Nanobody replacements against a Vibrio DUF6795 domain-containing protein

The nanobody covers a surface of this Vibrio DUF6795 domain-containing protein that is built mostly from strands. Exposed isoleucines and tyrosines offer hydrophobic packing, while asparagines, arginines and glutamates supply polar partners.

Target sequence, possibly one domain of the protein: MNKEDFYEYTPHISGKIFNHKNPIANQEIVFGINSEKVNKEIICKTDNNGSFSFNSIFVERDKETEVIFSEKRVSLYIITEYEGKRAILWNSTLSGFEVTDFERNNLGSLRCDLDSPITSFSFRNENANSAPIYVYSQCSLFGYFESEAIGE

Starting nanobody: QVQLQESGGGLVAAGGSLRLSCAASGNIKFIGTLGWYRQAPGKERELVASISLFHITKYADSVKGRFTISRDNAKNTVYLAMASLKPEDTAVYYCAAGRIRTVTDFFDPPDDFDYWGQGTQVTVSS

The predicted pose of the binder on its target:
Amino acid sequence: MNKEDFYEYTPHISGKIFNHKNPIANQEIVFGINSEKVNKEIICKTDNNGSFSFNSIFVERDKETEVIFSEKRVSLYIITEYEGKRAILWNSTLSGFEVTDFERNNLGSLRCDLDSPITSFSFRNENANSAPIYVYSQCSLFGYFESEAIGE
Amino acid sequence: QVQLQESGGGLVAAGGSLRLSCAASGNIKFIGTLGWYRQAPGKERELVASISLFHITKYADSVKGRFTISRDNAKNTVYLAMASLKPEDTAVYYCAAGRIRTVTDFFDPPDDFDYWGQGTQVTVSS
């Protein structure tokens, strides 16, 4: 349960990376976050099972400014470079005040084969009049209503 | 089909500033790079600036240090902040959008754009 004085900007992140179903050990994973209040990259390395994780990021609330300036906007990406090729495990931009269920559920259990094509996954926006939320990923995601592999 | 709507153009004195905006709508699922081109009368259209989904930018040499491109991915909107404007900046400015086709398109802004706005006039008086 989050403290009343903080926003959870990103949930706990955890996943595994593979090449043709073989885990990729000791691989550098870059997690980047861009928002009005936080702009940074965090790096970890996969373990012997190809697993990686990143802690949740919390940002202190400014309740007075919040009323005036609307929702948080958070862009996040998780990327790696394997055998000279860049790969995208997750790329999204979200707004609102809370981490969504599809974010929490997918980011907590990423399974990514780096030979997979990058796919656009469409998630429903909480505002029915807004366009879907698109997540771009080479990982297996769930809870989307539409997906389409990009180019090839 | 993707629609691009520019706004923010107008008449400004030399040394002044303007901020252009362009909102993308329609089937935006695979829209990656956003950019600005300009065309003065009798001249070829030229790239002014572009910005990828990961906020990697490219600028024409003639505008470096004076123009800043930025984007708001949640609103699918690209901006061009223009400062220290010169009469030679007078042109119709076009918003452009490129489709994502490969992983590389997330990192490196391509030179090829698939969708174009109607344009907005910028006039810089001497």

Numbering runs sequentially along each chain. All structures and outcomes here are computed, and none is measured. Each variant is made from, and compared with, the best design so far, called the baseline.

Asn27Asp/Ile28Leu/Val103Ile/Phe106Trp gives a predicted gain and becomes the baseline. In CDR3, Ile103 keeps valine's contacts with target Arg86, Ile88 and Ile118 and adds Ala87. Trp106, like phenylalanine, lies against target Ile88, Ile118 and Tyr136, but trades Ile150 packing for a hydrogen bond to Asn91. The two CDR1 positions make little contact either way, and binder Asp108 loses its salt bridge to target Arg86. The larger CDR3 side chains are the likelier contributors, though neither is tested alone.

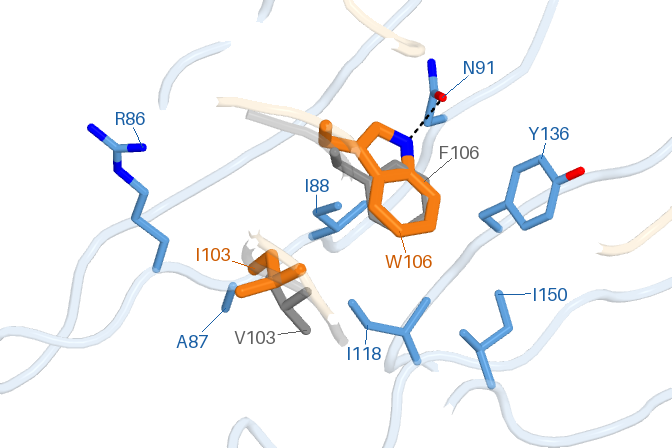
Phe106Trp and Val103Ile near target Ile88, Asn91 and Ile118, with old side chains gray, new ones orange and target residues blue. These views use one predicted model apiece and draw its polar contacts as dashes; a bond that most other predictions lack is treated as absent in the text.

Leu28Ile/Phe54Tyr ranks far lower. In the baseline, CDR2 Phe54 rests against target Tyr77, Ile79 and Asn91, but the variant cannot be placed reliably. Since position 28 merely regains its starting residue, suspicion falls on tyrosine's hydroxyl, which may fit poorly in this partly hydrophobic patch.

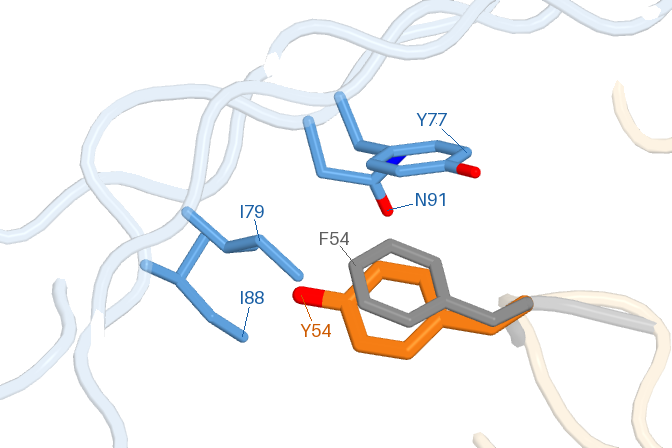
Phe54Tyr, laid onto the earlier pose, beside target Tyr77, Ile79, Ile88 and Asn91.

Phe54Trp/Phe107Ile is strongly disfavored by the calculation, and no dependable pose emerges. Both original rings contact target Ile79, with CDR3 Phe107 also meeting Arg86. Enlarging one and replacing the other with a branched chain may spoil their shared fit, even though both positions stay hydrophobic.

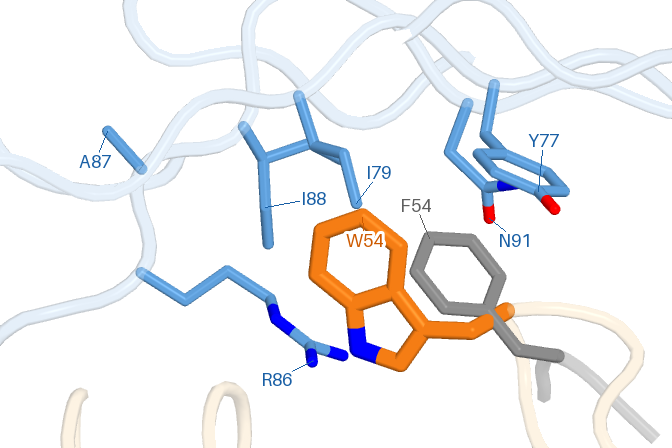
Phe54Trp with target Tyr77, Ile79, Ile88 and Asn91.

With Lys29Phe/Phe54Glu/Ile103Tyr/Phe107Leu, predicted affinity falls sharply. Phenylalanine cannot reproduce the salt bridges from CDR1 Lys29 to target Glu146 and Glu148, and glutamate puts charge where a ring packed. The new pose is uncertain, and the four effects cannot be separated.

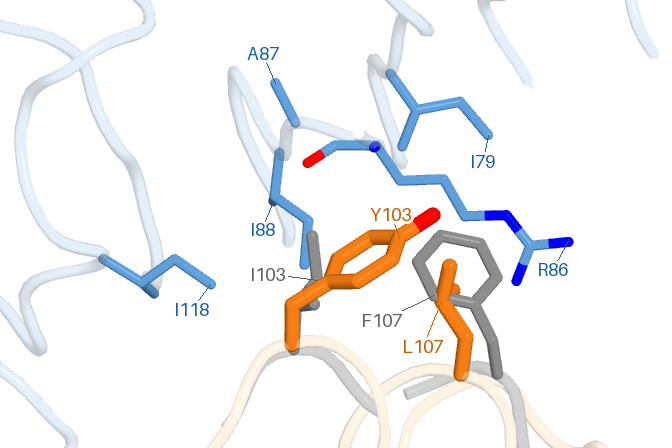
Ile103Tyr and Phe107Leu, laid onto the earlier pose, near target Arg86, Ile88 and Ile118.

His55Pro/Ile100Met ranks higher and is carried forward. In CDR2, histidine has no steady partner, whereas proline packs against target Asn34. In CDR3, methionine only grazes target Ile150, giving up isoleucine's packing there and on Tyr136. Binder Lys29 and Phe30 gain packing, while Phe54 loses target Ile79. The benefit may come from position 55 or from the altered CDR1 fit.

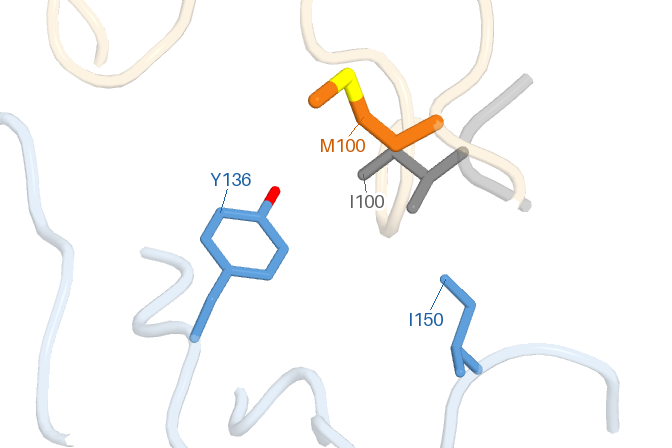
Ile100Met beside target Tyr136 and Ile150.

Leu28Ala/Phe54Pro/Pro55Leu/Phe107Leu brings a large predicted loss. All four original residues pack against the target, including binder Leu28 on target Tyr134. Removing two rings and moving a proline could disturb both packing and CDR2 shape, but there is no reliable pose to confirm this.

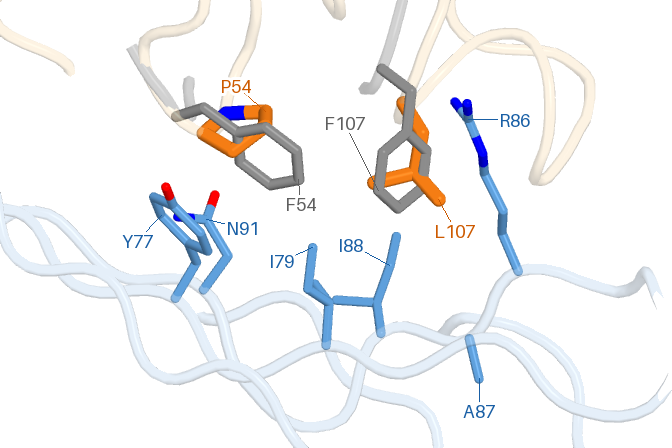
Phe54Pro and Phe107Leu with target Tyr77, Ile79, Arg86 and Ile88.

Phe30His/Phe107Glu is predicted to be very harmful and leaves the placement unresolved. Baseline Phe30, in CDR1, covers target Ser120, Tyr136 and Glu148 through Ile150, while Phe107 covers target Ile79, Arg86 and Ile88. Glutamate might pair with that arginine, but these more polar side chains probably make poor substitutes for the phenyl rings.

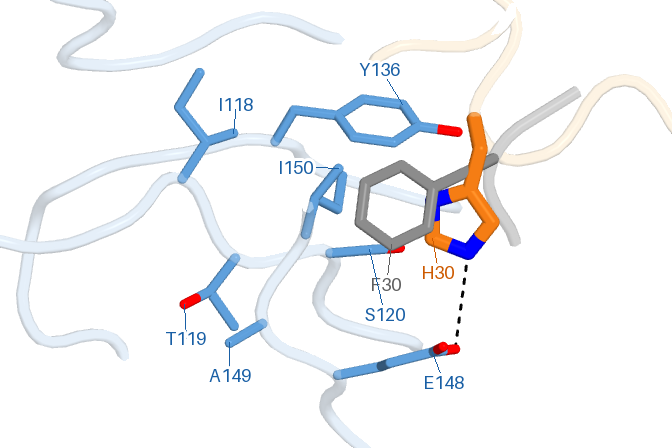
Phe30His near target Ser120, Tyr136, Glu148 and Ile150.

Phe30Asp/Phe54Val/Trp106Leu/Phe107Ile ranks far below the baseline. It strips aromatic contacts from all three CDRs, and leucine cannot supply tryptophan's hydrogen bond to target Asn91. No trustworthy complex results.

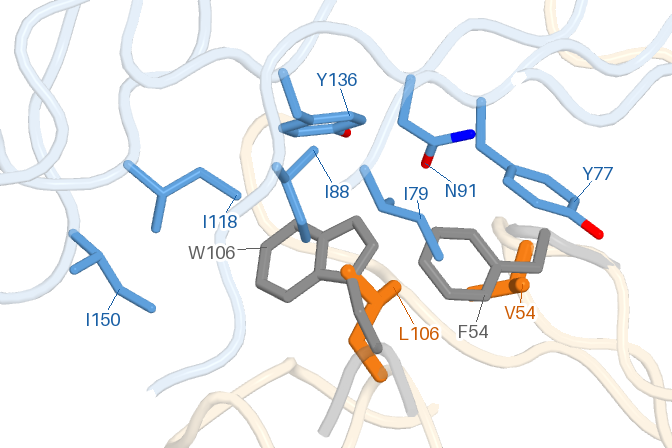
Phe54Val and Trp106Leu, laid onto the earlier pose, near target Tyr77, Ile88, Asn91 and Tyr136.

Pro55Gly/Met100Ile is favored by the calculation and becomes the baseline. Ile100 again packs against target Tyr136 and Ile150. Gly55 only brushes target Asn34 and Ser75, but neighboring Phe54 gains a backbone hydrogen bond to Asn34 and recovers Ile79. This design differs from the first variant only by His55Gly, so glycine accounts for its advantage over that design, perhaps by letting the loop settle more closely.

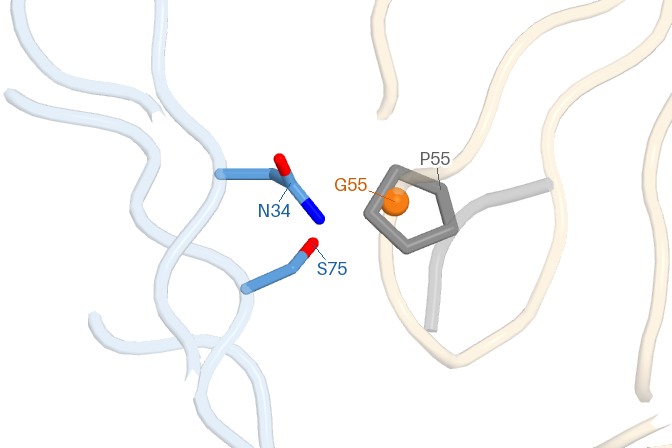
Pro55Gly beside target Asn34 and Ser75.

For Arg101Val/Phe107Gln, predicted affinity falls steeply. CDR3 position 101 makes only glancing contact before and after. Gln107 keeps target Arg86 but loses Ile79 and Ile88, which suggests that lost hydrophobic coverage is the main cost.

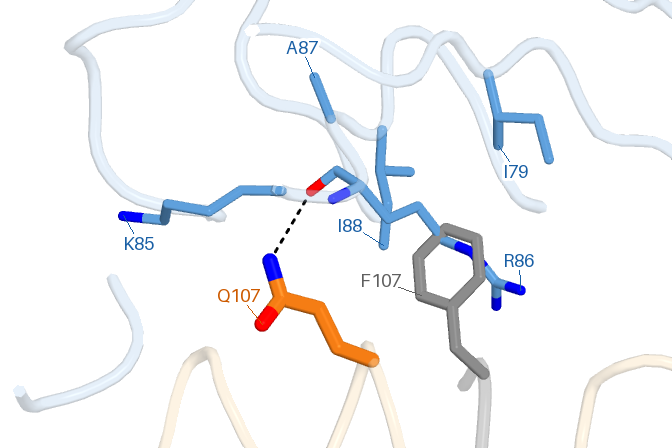
Phe107Gln with target Ile79, Arg86 and Ile88.

Phe30Asp/Leu53Trp/Trp106Leu/Phe107Val is heavily disfavored, with no credible pose. Three packing aromatics disappear, and aspartate would sit near target Glu148, where repulsion is plausible. Tryptophan also adds bulk in place of CDR2 Leu53, which makes a backbone hydrogen bond to target Asn91.

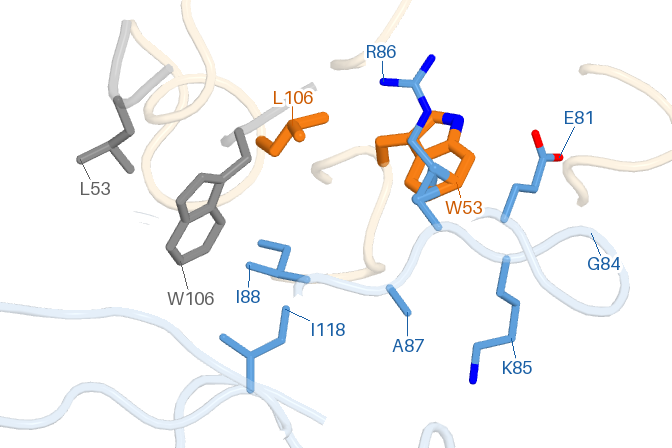
Trp106Leu and Leu53Trp with target Arg86, Ile88 and Ile118.

Trp106Tyr/Phe107Leu produces a large predicted loss. Tyrosine retains all of tryptophan's partners, including the hydrogen bond to target Asn91. Leu107 holds target Arg86 and Ile88 but no longer reaches Ile79, which binder Phe54 also loses. Uncovering Ile79 may therefore matter, although other contacts shift too, and a new backbone hydrogen bond from binder Ile103 to target Gly151 does not rescue the variant.

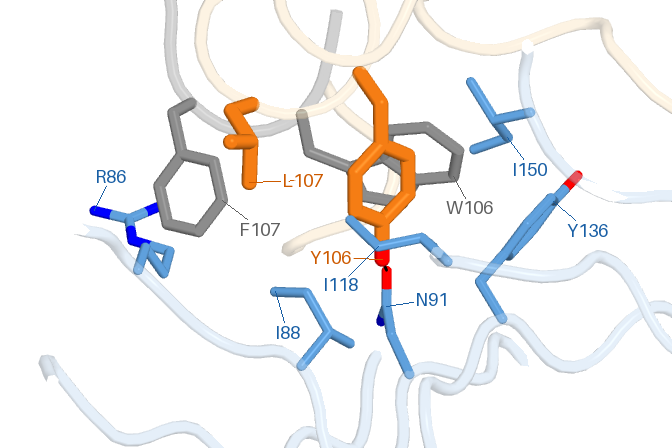
Trp106Tyr and Phe107Leu near target Arg86, Ile88 and Asn91, with the old binder laid onto the new pose.

Phe54Met/Trp106Gln ranks much lower and cannot be positioned with confidence. Flexible chains replace the rings that meet target Asn91 and cover Tyr77, Ile79, Ile88 and Ile118. Methionine remains hydrophobic and glutamine can hydrogen bond, so ring shape may be what is missing.

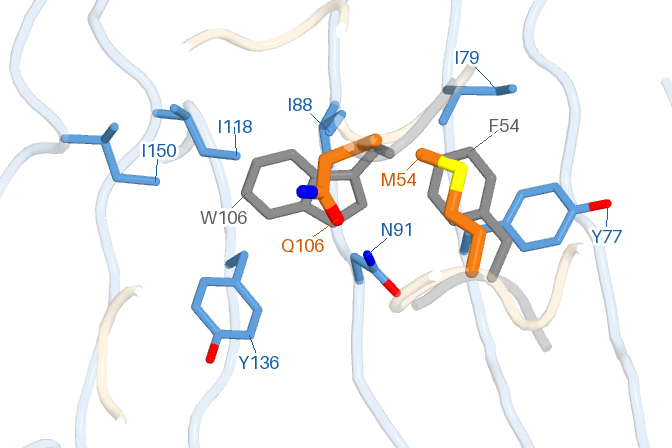
Phe54Met and Trp106Gln with target Tyr77, Ile79, Asn91 and Ile118.

Lys29Ile/Ile103Phe is predicted to be strongly harmful. Isoleucine forfeits lysine's salt bridge to target Glu148, and phenylalanine may crowd the site beside target Ala87 and Ile118. Without a reliable pose, either explanation remains open.

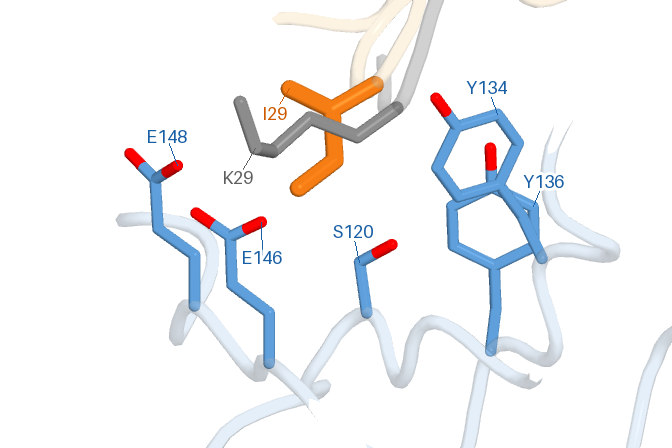
Lys29Ile near target Tyr134, Glu146 and Glu148.

After Thr102Gly/Trp106Ile, predicted affinity falls substantially. CDR3 position 102 skims target Ile150 in both designs. Ile106 keeps target Ile88 and Ile118 but loses Tyr136, Ile150 and Asn91, hydrogen bond included. It seems too small to span the patch, though glycine could also loosen the loop.

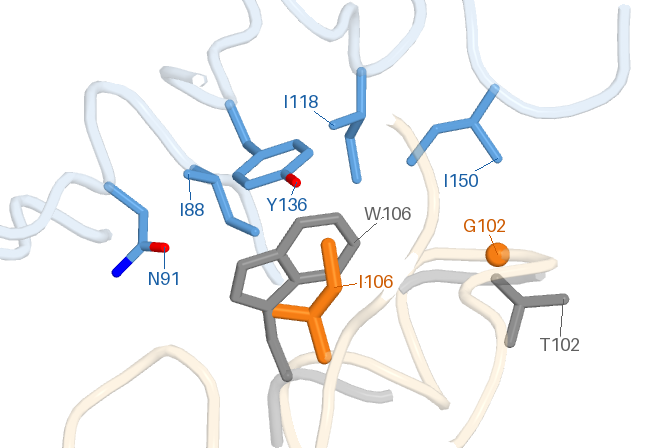
Trp106Ile and Thr102Gly with target Ile88, Asn91, Ile118, Tyr136 and Ile150.

Gly55Lys/Ile56Leu is strongly disfavored. Both CDR2 positions lose their light contact with target Asn34. Farther away, binder Lys29 loses its backbone hydrogen bond to target Ser120 and its packing on Glu148, while gaining a salt bridge to Glu146. These modest changes do not clearly explain so large a drop; losing glycine's backbone freedom may contribute.

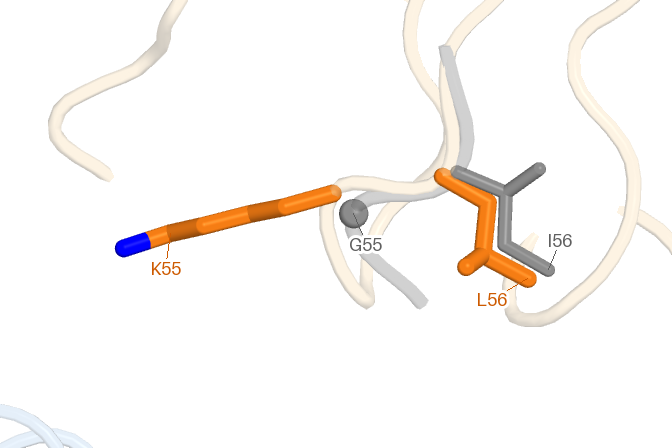
Gly55Lys and Ile56Leu, with the old binder laid onto the new pose and no target residue near enough to draw.

Leu53Gln/Thr102Tyr ranks far lower. Gln53 loses the backbone hydrogen bond to target Asn91 and makes only faint contacts, while Tyr102 finds no steady partner. Binder Lys29 shifts as in the preceding variant. The lost bond involves the backbone, so the replacements may act by changing how the loops sit.

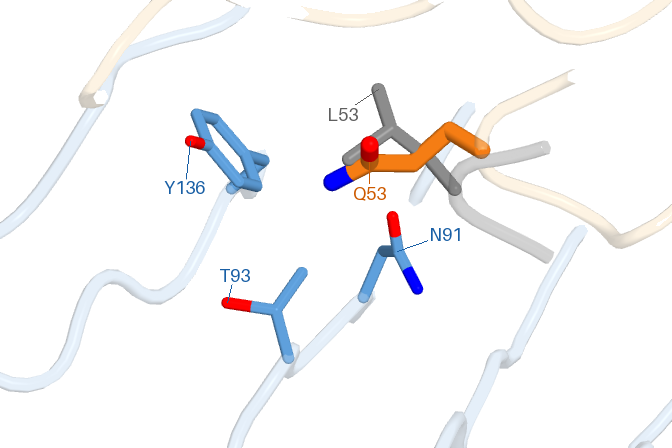
Leu53Gln beside target Asn91, Thr93 and Tyr136.

The best design overall carries Asn27Asp/Ile28Leu/His55Gly/Val103Ile/Phe106Trp. It ranks far above the start, and its interface is predicted with confidence.

Final nanobody: QVQLQESGGGLVAAGGSLRLSCAASGDLKFIGTLGWYRQAPGKERELVASISLFGITKYADSVKGRFTISRDNAKNTVYLAMASLKPEDTAVYYCAAGRIRTITDWFDPPDDFDYWGQGTQVTVSS

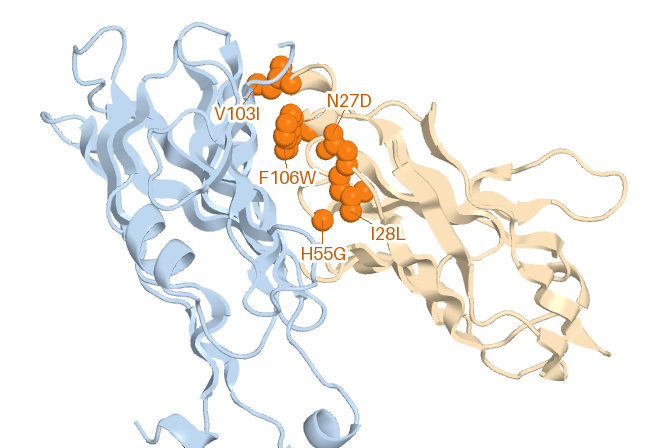
The final complex, with the target pale blue, the binder pale orange and side chains that differ from the start as orange spheres.

The predictions favor a binder that covers the target's isoleucines and tyrosines with closely fitted hydrophobic side chains. Binder Phe54 and Phe107 share target Ile79, Ile103 and Trp106 share target Ile88 and Ile118, and Phe30 and Ile100 meet target Ile150. Glycine is the preferred residue among those tried at binder position 55.

Polar contacts complete the modelled fit. Binder Trp106 and Leu53 hydrogen bond to target Asn91, Lys29 pairs with target Glu148, and framework Asp72, never varied, pairs with target Arg73.

The predictions argue against removing the Lys29 charge, putting an aromatic at 103, or exchanging the interface rings for small, polar or aliphatic residues. Every variant that alters Phe54 or Phe107 ranks far lower, even with a conservative replacement. Because these changes always come in combinations, the warning for any single position remains an inference.